# Side-chain edits in a minibinder against a Paracoccaceae phage tail assembly chaperone

The target is a phage tail assembly chaperone from Paracoccaceae, or possibly one domain of it.

Target sequence: MFNVVTIPKFTRTVKVQVPDGDSHVEQSFKANFQVLSDDKSEGLNWSDIDGIKAFLREAMISADELVDEKNEPVAFSDEIREGLLSLPYVRVALLKTYTLAQVQESVGN

Starting binder sequence: QEDFFEELFESGDKEQAIEFLLELLEALKKLLDKYKNKGDEDFSKIFKRFFAMYRKMFNEFAKYLTEEEEKEIRDFFYELLKKQ

Computed backbone of the complex, before any changes:
Amino acid sequence: MFNVVTIPKFTRTVKVQVPDGDSHVEQSFKANFQVLSDDKSEGLNWSDIDGIKAFLREAMISADELVDEKNEPVAFSDEIREGLLSLPYVRVALLKTYTLAQVQESVGN
Amino acid sequence: QEDFFEELFESGDKEQAIEFLLELLEALKKLLDKYKNKGDEDFSKIFKRFFAMYRKMFNEFAKYLTEEEEKEIRDFFYELLKKQ
């Protein structure tokens, strides 16, 4: 039996440098990604925040290990997704994690 | 529409974008090393794809770097590729 429709998925820990006063605090969560086609990655326009958000919205299908300010678990939802994507330091962490994972898979290391 | 890197600079830390570029360059070097060892056309296409993405990111990001920072990243890039 062979599945002819498969969208590759992978999970990575996303390390985020969160601004905190004059410095940053590292926080992390697990992002569940799906692999997007090459034309979508090659079509990214770095001058277009909405395009970057749309790419990440499609790539990150869910996330785990999210907590609130009381350190209590927060379920992934559309509201949480948009909150994460509204933050520039979260967007750069997501892009970095996804992109490096794709390059690393190509190397096989 | 705001630029991805402009917003990052306004949040007060271009260091994350520099780190991203440097890590991507190191990953590209690993791809290049594999390509040189095998001469495989598939690796060559993969390298060219990610290198094109790197060039697009760097060209946009360089607008927010000092001349000294830009030179440092370019020199790092050339040293990685030259020392095969």

All structures and effects described here come from a model's assessment of the predicted interface, and none is measured.

## p.Glu2Ile + p.Phe4Asp + p.Ile46Leu

In the starting binder, Glu2 forms a backbone hydrogen bond with target Ile49, Phe4 nestles among target Trp46, Ile52, Arg91, Val92 and Leu95, and Ile46 meets target Ser106. The mutant is predicted to bind worse, and the model cannot place it reliably. A charge in Phe4's largely hydrophobic pocket is a plausible cause, though the edits are not separated.

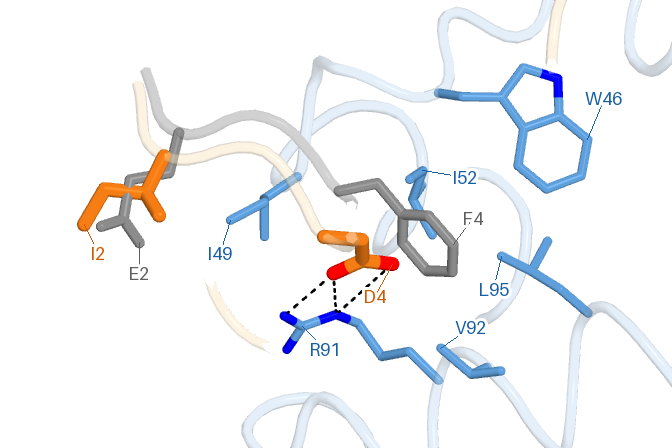
Edits p.Phe4Asp + p.Glu2Ile near target Trp46, Ile49 and Leu95, with old side chains gray, new ones orange and target residues blue. The close-ups each come from a single predicted structure, whose polar contacts are dashed; the text follows the consensus of the predictions, so the two can differ.

## p.Glu2Gly + p.Phe50Tyr + p.Lys56Arg

Besides Glu2, these edits replace Phe50, which rests against target Gln102 and Val103, and Lys56, which hydrogen-bonds to the backbone of target Glu42. Computed binding goes up, and this mutant becomes the current lead. Gly2 and Arg56 preserve their predecessors' hydrogen bonds, Tyr50 lies against target Thr99 and Val103, and binder Met53 reaches target Trp46. Better packing may contribute, but no edit can be credited alone.

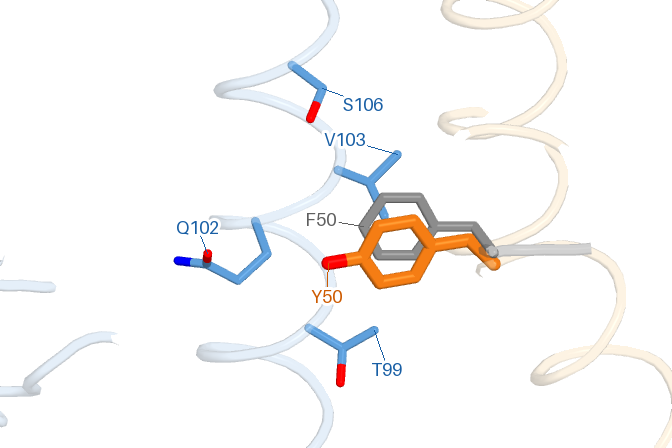
Edit p.Phe50Tyr with target Thr99, Gln102, Val103 and Ser106.

## p.Leu24Ile

Binder Leu24, on the second helix, touches target Leu100. The isoleucine mutant scores below the current lead in predicted binding. Ile24 adds target Thr99, but binder Phe20 and Tyr50 lose that residue, and Met53 loses target Trp46. Branching nearer the backbone may disturb the neighbors' packing.

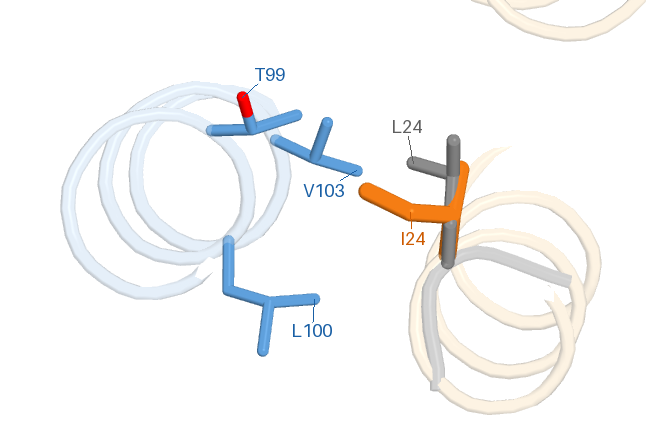
Edit p.Leu24Ile with target Thr99, Leu100 and Val103.

## p.Asp13Arg + p.Phe20Gln + p.Tyr50Asn + p.Arg56Lys

Binder Asp13 hydrogen-bonds to target His24, and Phe20 covers target Leu95, Lys96 and Thr99. Tyr50 meets target Thr99 and Val103, and Arg56 the target's Glu42 backbone. By the model, the mutant is far less likely to bind. The binder shifts: Gln20 moves to target Gln17, Asn50 has no stable partner, and Phe4 and Phe5 leave target Trp46. Exchanging aromatic rings for small amides probably removes much of the hydrophobic anchoring.

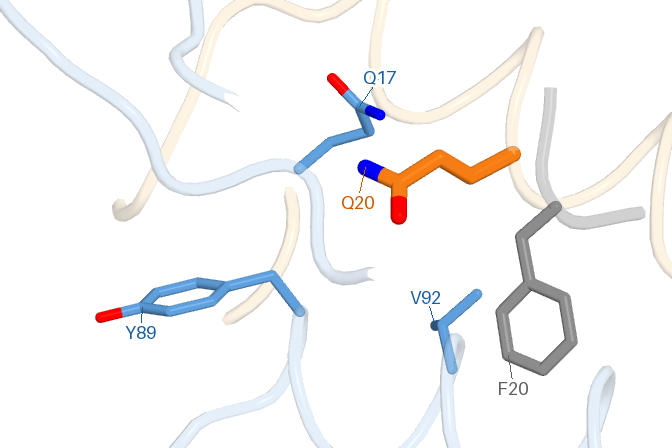
Edit p.Phe20Gln with target Gln17, Tyr89 and Val92, the old binder superimposed on the new pose.

## p.Phe5Leu

Phe5, on the binder's first helix, leans on target Trp46. Computed binding is essentially unchanged, and the current lead stays. Leu5 maintains the contact amid small rearrangements, suggesting that a hydrophobic side chain suffices here without a ring.

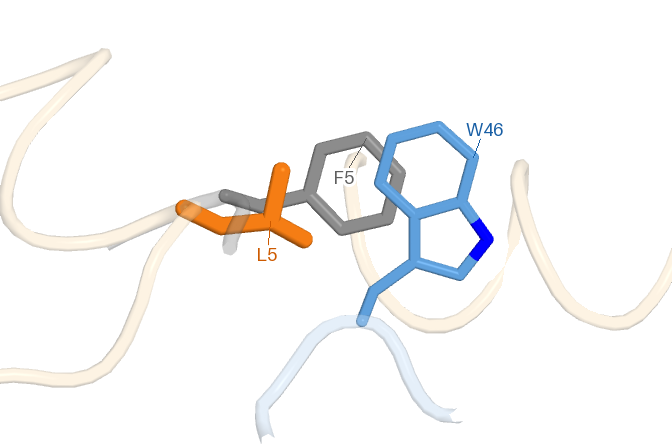
Edit p.Phe5Leu beside target Trp46.

## p.Gln16Tyr + p.Phe43His + p.Arg49His + p.Met53Leu

Binder Gln16 contacts target Gln17 and Val92, Phe43 grazes target Ser106, Arg49 forms a salt bridge with target Asp38, and Met53 touches target Trp46 and Thr99. The model rates binding about level with the current lead, which is retained. Tyr16 hydrogen-bonds to the backbone of target Lys15, and His43 to that of Ser106. His49 trades the salt bridge for hydrogen bonds to target Ser41 and Glu42, while Leu53 hardly reaches the target. Gains and losses may cancel.

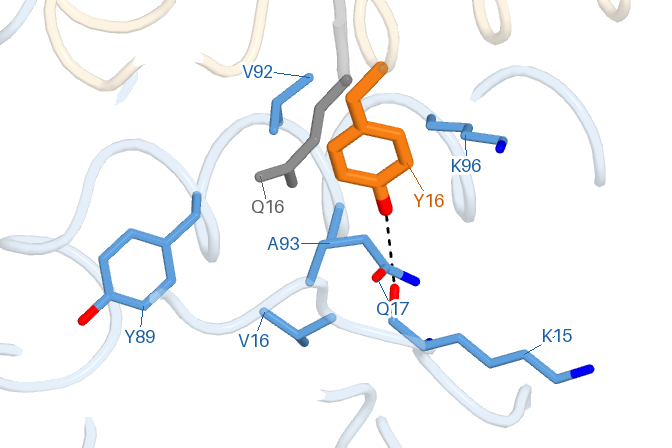
Edit p.Gln16Tyr with target Lys15, Gln17, Val92 and Ala93.

## p.Arg49Tyr

On the binder's third helix, Arg49 faces the target's acidic Asp38 and Glu42. With tyrosine, the binder is predicted to bind worse. Tyr49 hydrogen-bonds to target Ser41 and the Asp38 backbone but cannot form a salt bridge. This patch may prefer a positive charge, although the mutant containing the smaller His49 tolerates losing the bridge.

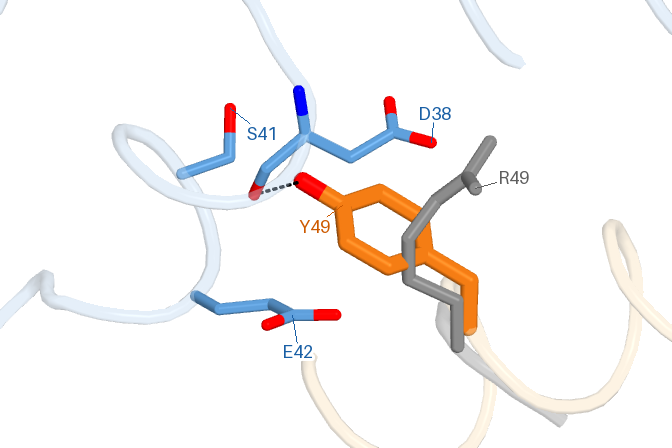
Edit p.Arg49Tyr with target Asp38, Ser41 and Glu42.

## p.Ala27Phe

The small binder residue Ala27 sits against target Val103. Computed binding falls steeply. Phe27 touches target Leu100, Val103 and Gln104, but binder Leu24 loses target Leu100 and Met53 loses target Trp46. The ring probably wedges apart closely fitted helices, outweighing its own contacts.

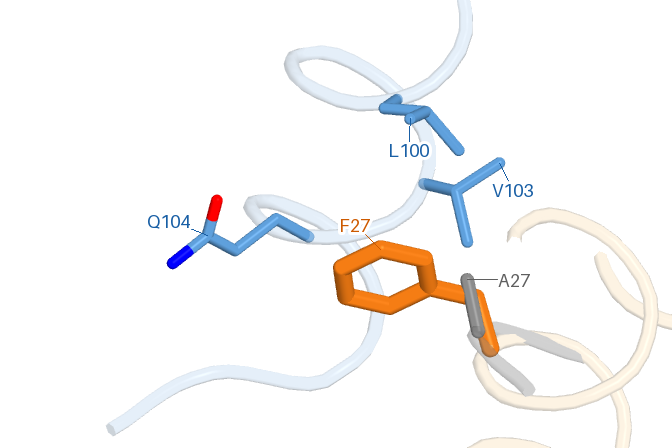
Edit p.Ala27Phe with target Leu100, Val103 and Gln104.

## p.Gly2Phe + p.Leu31Ile + p.Tyr50Leu

Binder Gly2 bonds to the backbone of target Ile49, Leu31 spans target Val103, Ser106 and Val107, and Tyr50 meets target Thr99 and Val103. This combination is predicted to bind much worse. Phe2 lacks the backbone bond, and Ile31 and Leu50 retain only Val103. Weakening both ends of the interface at once may explain the drop.

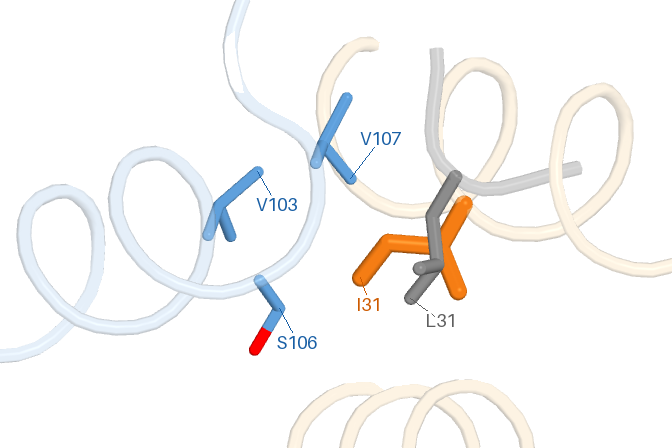
Edit p.Leu31Ile with target Val103, Ser106 and Val107.

## p.Asp13Gln

Asp13, at the start of the binder's second helix, hydrogen-bonds to target His24. Computed binding rises sharply, making this mutant the current lead. Gln13 keeps that bond, adds one to the backbone of target Gln17, and lies against target Tyr89. Nearby, binder Ser11 gains target Pro88 and Gly12 bonds to target His24. Glutamine is longer and, unlike aspartate, can donate hydrogen bonds, which plausibly suits the exposed backbone of this target strand.

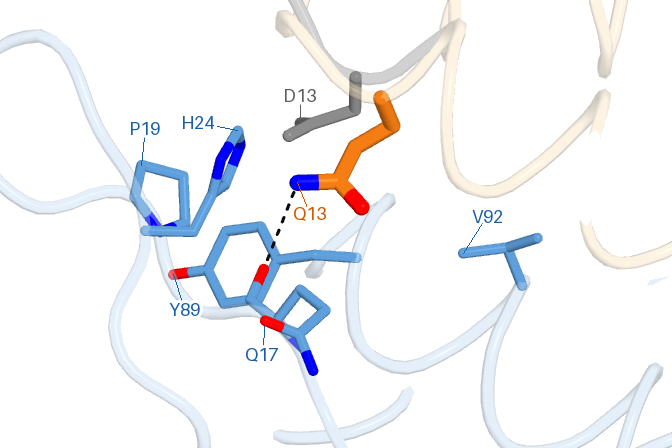
Edit p.Asp13Gln with target Gln17, His24 and Tyr89.

## p.Glu7Thr + p.Phe20Trp + p.Ile46Leu + p.Gln84Leu

Binder Glu7 touches target Ile49 and Pro88 and pairs with Arg91. Phe20 covers target Leu95, Lys96 and Thr99, Ile46 meets target Ser106, and Gln84 has no lasting partner. The mutant is predicted to bind better and takes over as the current lead.

Trp20 extends to target Trp46 and Val92 and hydrogen-bonds to Thr99. Binder Tyr50 now hydrogen-bonds to target Ser106 and the Gln102 backbone. Thr7 keeps the packing without the salt bridge, while Leu46 and Leu84 leave contacts as they were. The broad indole ring is an attractive explanation, but its effect is not isolated.

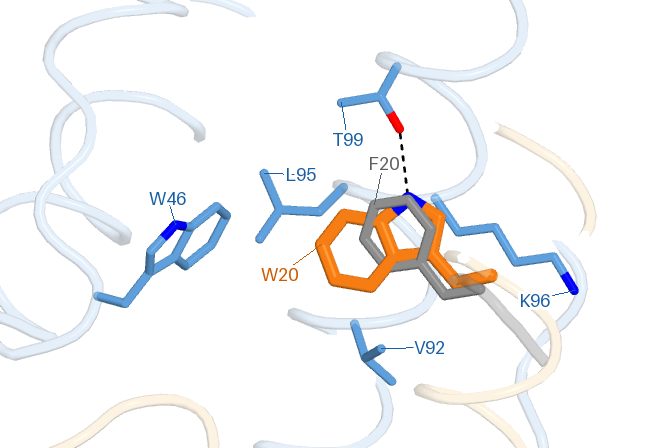
Edit p.Phe20Trp with target Trp46, Val92, Leu95, Lys96 and Thr99.

## p.Tyr50Ile

Binder Tyr50 combines packing against target Val103 with hydrogen bonds to target Gln102 and Ser106. The isoleucine mutant scores far below the current lead in predicted binding. Ile50 touches only Val103. It likely lacks both the ring's reach and the hydroxyl's bonding, consistent with the poor predictions for mutants containing Asn50 or Leu50.

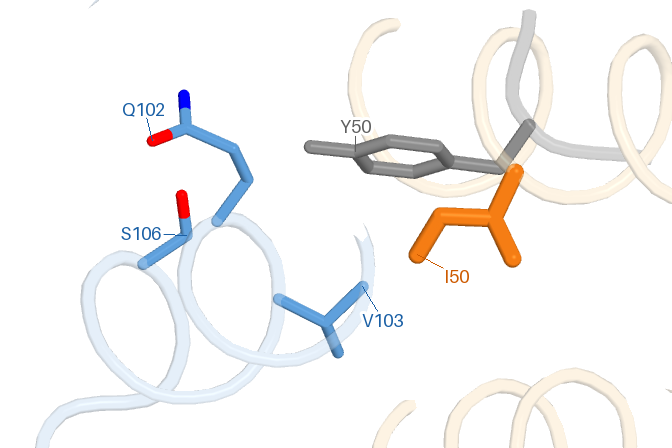
Edit p.Tyr50Ile with target Gln102, Val103 and Ser106.

## p.Gln1Gly

The binder's terminal Gln1 only brushes target Ile49 and Asp50. Computed binding holds steady, and the edit is not adopted. Gly1 is equally peripheral, so the side chain appears to contribute little.

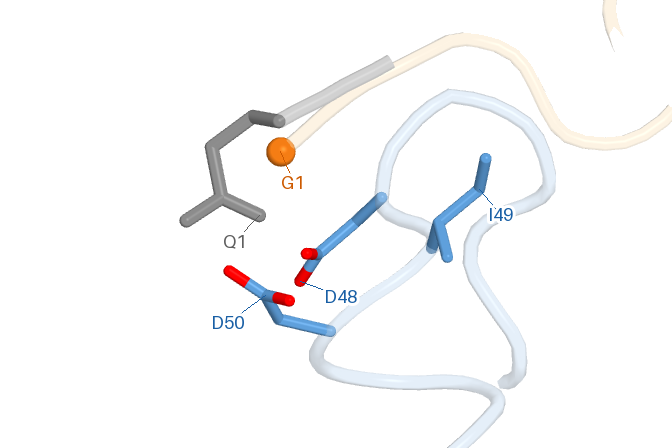
Edit p.Gln1Gly with target Asp48, Ile49 and Asp50.

## p.Ser11Asn

Binder Ser11 rests on target Pro88. The mutant is about as likely to bind, by the model, and the current lead stands. Asn11 keeps the contact, suggesting that either small polar residue fits. Binder Gln13 loses its hydrogen bond to target His24, so that bond may be dispensable.

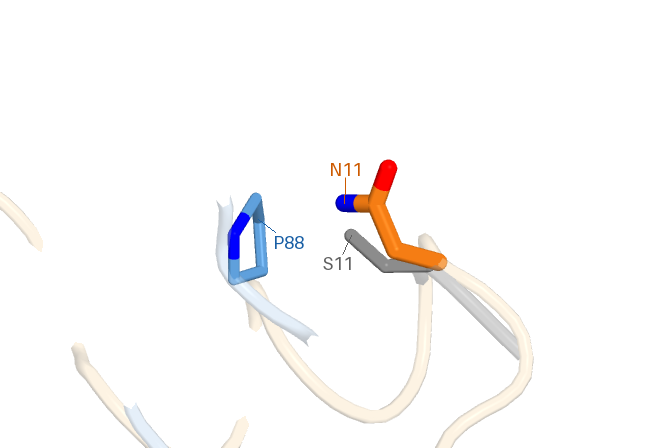
Edit p.Ser11Asn beside target Pro88.

## p.Phe4Gly

Binder Phe4 fills the pocket of target Trp46, Ile52, Val92 and Leu95, and shares a backbone hydrogen bond with Trp46. Computed binding drops heavily. Gly4 makes only a backbone bond with target Ser47, while binder Gly2 and Thr7 lose target Ile49 and Leu8 loses target Pro88. This single edit suggests that the ring anchors the whole amino-terminal segment.

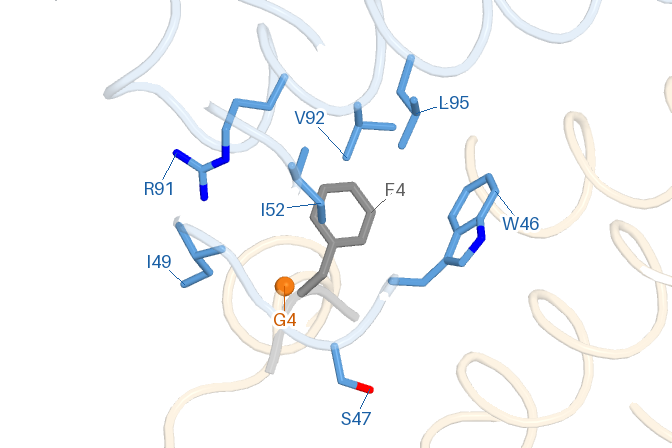
Edit p.Phe4Gly with target Trp46, Ser47, Ile52, Val92 and Leu95.

## p.Phe5Tyr + p.Leu8Asn + p.Glu23Lys + p.Glu60Asp

Binder Phe5 and Glu60 touch target Trp46, Leu8 covers target Pro88 and Val92, and Glu23 forms a salt bridge with target Lys96. The mutant is predicted to bind far worse, with no dependable placement on the target. Asn8 would bring polarity to a hydrophobic patch and Lys23 would face a like charge, but these explanations remain conjecture.

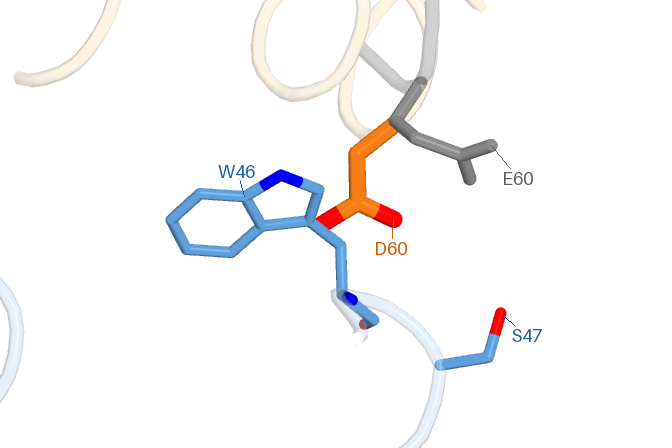
Edit p.Glu60Asp with target Trp46 and Ser47, the mutant superimposed on the earlier design's pose.

## p.Gly2Ser + p.Phe4Leu + p.Leu8Lys + p.Glu19Tyr

Binder Gly2 bonds to target Ile49, Phe4 occupies its pocket, Leu8 covers target Pro88 and Val92, and Glu19 pairs with target Lys96. The model finds binding much less likely. The binder docks differently, with Leu4 at target Asp68 and Val74, Lys8 at target Pro19, and Tyr19 at target Gln17 and His24. Lost hydrophobic fit and charge pairing may together undermine the original arrangement.

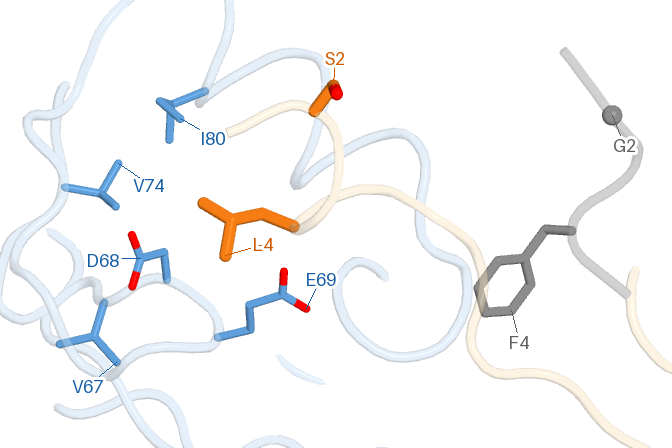
Edits p.Phe4Leu + p.Gly2Ser with target Asp68, Glu69 and Val74, the old binder superimposed on the new pose.

## p.Phe4Leu + p.Leu24Tyr + p.Leu31Phe

Alongside the pocket residue Phe4, these edits replace binder Leu24, on target Thr99 and Leu100, and Leu31, on target Val107. Computed binding goes down markedly. Leu4 stays in the pocket but loses target Leu95 and the backbone bond to Trp46. Tyr24 shifts toward target Val103, and Phe31 adds target Ser106. Leucine may underfill the pocket while the new rings crowd the helices.

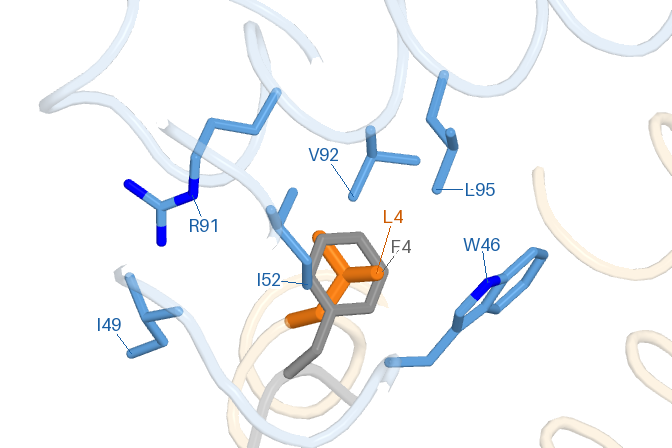
Edit p.Phe4Leu with target Trp46, Ile52, Val92 and Leu95.

## p.Gln1Asn + p.Leu24Phe + p.Tyr35Glu

Binder Gln1 skims target Ile49 and Asp50, Leu24 contacts target Thr99 and Leu100, and Tyr35 skims target Ser106 and Val107. The mutant is predicted to bind worse. Asn1 gains hydrogen bonds around target Asp48, Phe24 adds target Val103, and Glu35 has no consistent partner. These contacts do not readily explain the decline, though every mutant replacing Leu24 fares worse in the model.

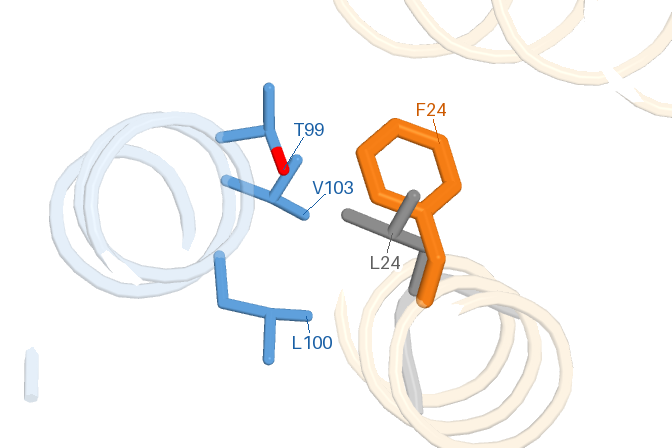
Edit p.Leu24Phe with target Thr99, Leu100 and Val103.

## The final design and the target's preferences

The best design carries p.Glu2Gly + p.Glu7Thr + p.Asp13Gln + p.Phe20Trp + p.Ile46Leu + p.Phe50Tyr + p.Lys56Arg + p.Gln84Leu. It is predicted to bind far better than the starting binder, with a confidently modelled interface.

Final binder sequence: QGDFFETLFESGQKEQAIEWLLELLEALKKLLDKYKNKGDEDFSKLFKRYFAMYRRMFNEFAKYLTEEEEKEIRDFFYELLKKL

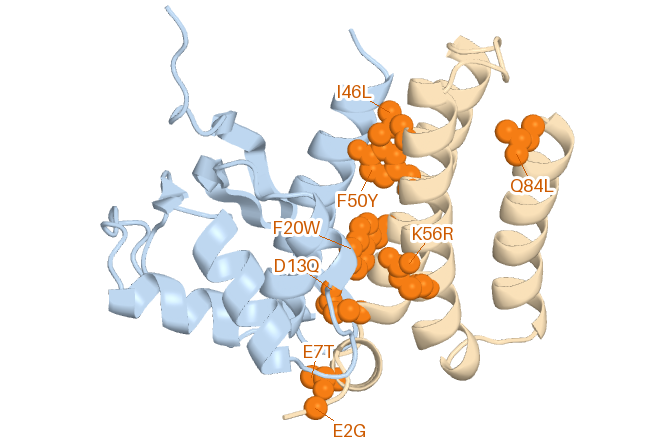
The final complex, with the target pale blue, the binder pale orange and side chains differing from the start as orange spheres.

The predictions favor a hydrophobic center with well-placed polar groups around it. Binder Phe4 fills the pocket beside target Trp46, supported by Leu8 and by phenylalanine or leucine at position 5. Position 20 suits a large aromatic, with tryptophan in the best design. Binder Tyr50 supplies both a ring for target Val103 and a hydroxyl near target Gln102 and Ser106, while Gln13 reaches the backbone of target Gln17.

Along the target helix bearing Leu100 and Val103, the model favors leucine at binder position 24 and the small alanine at 27. Complementary charges appear useful: binder Glu19 and Glu23 face target Lys96, and binder Arg49 faces target Asp38 and Glu42. Binder positions 1 and 11 tolerate the single edits tried.

The predictions argue against shrinking Phe4, removing the ring at 50, or adding bulk at 27. With less certainty, because the edits come in groups, they also disfavor polar residues at binder positions 4, 8 and 20 and aromatic rings at 24.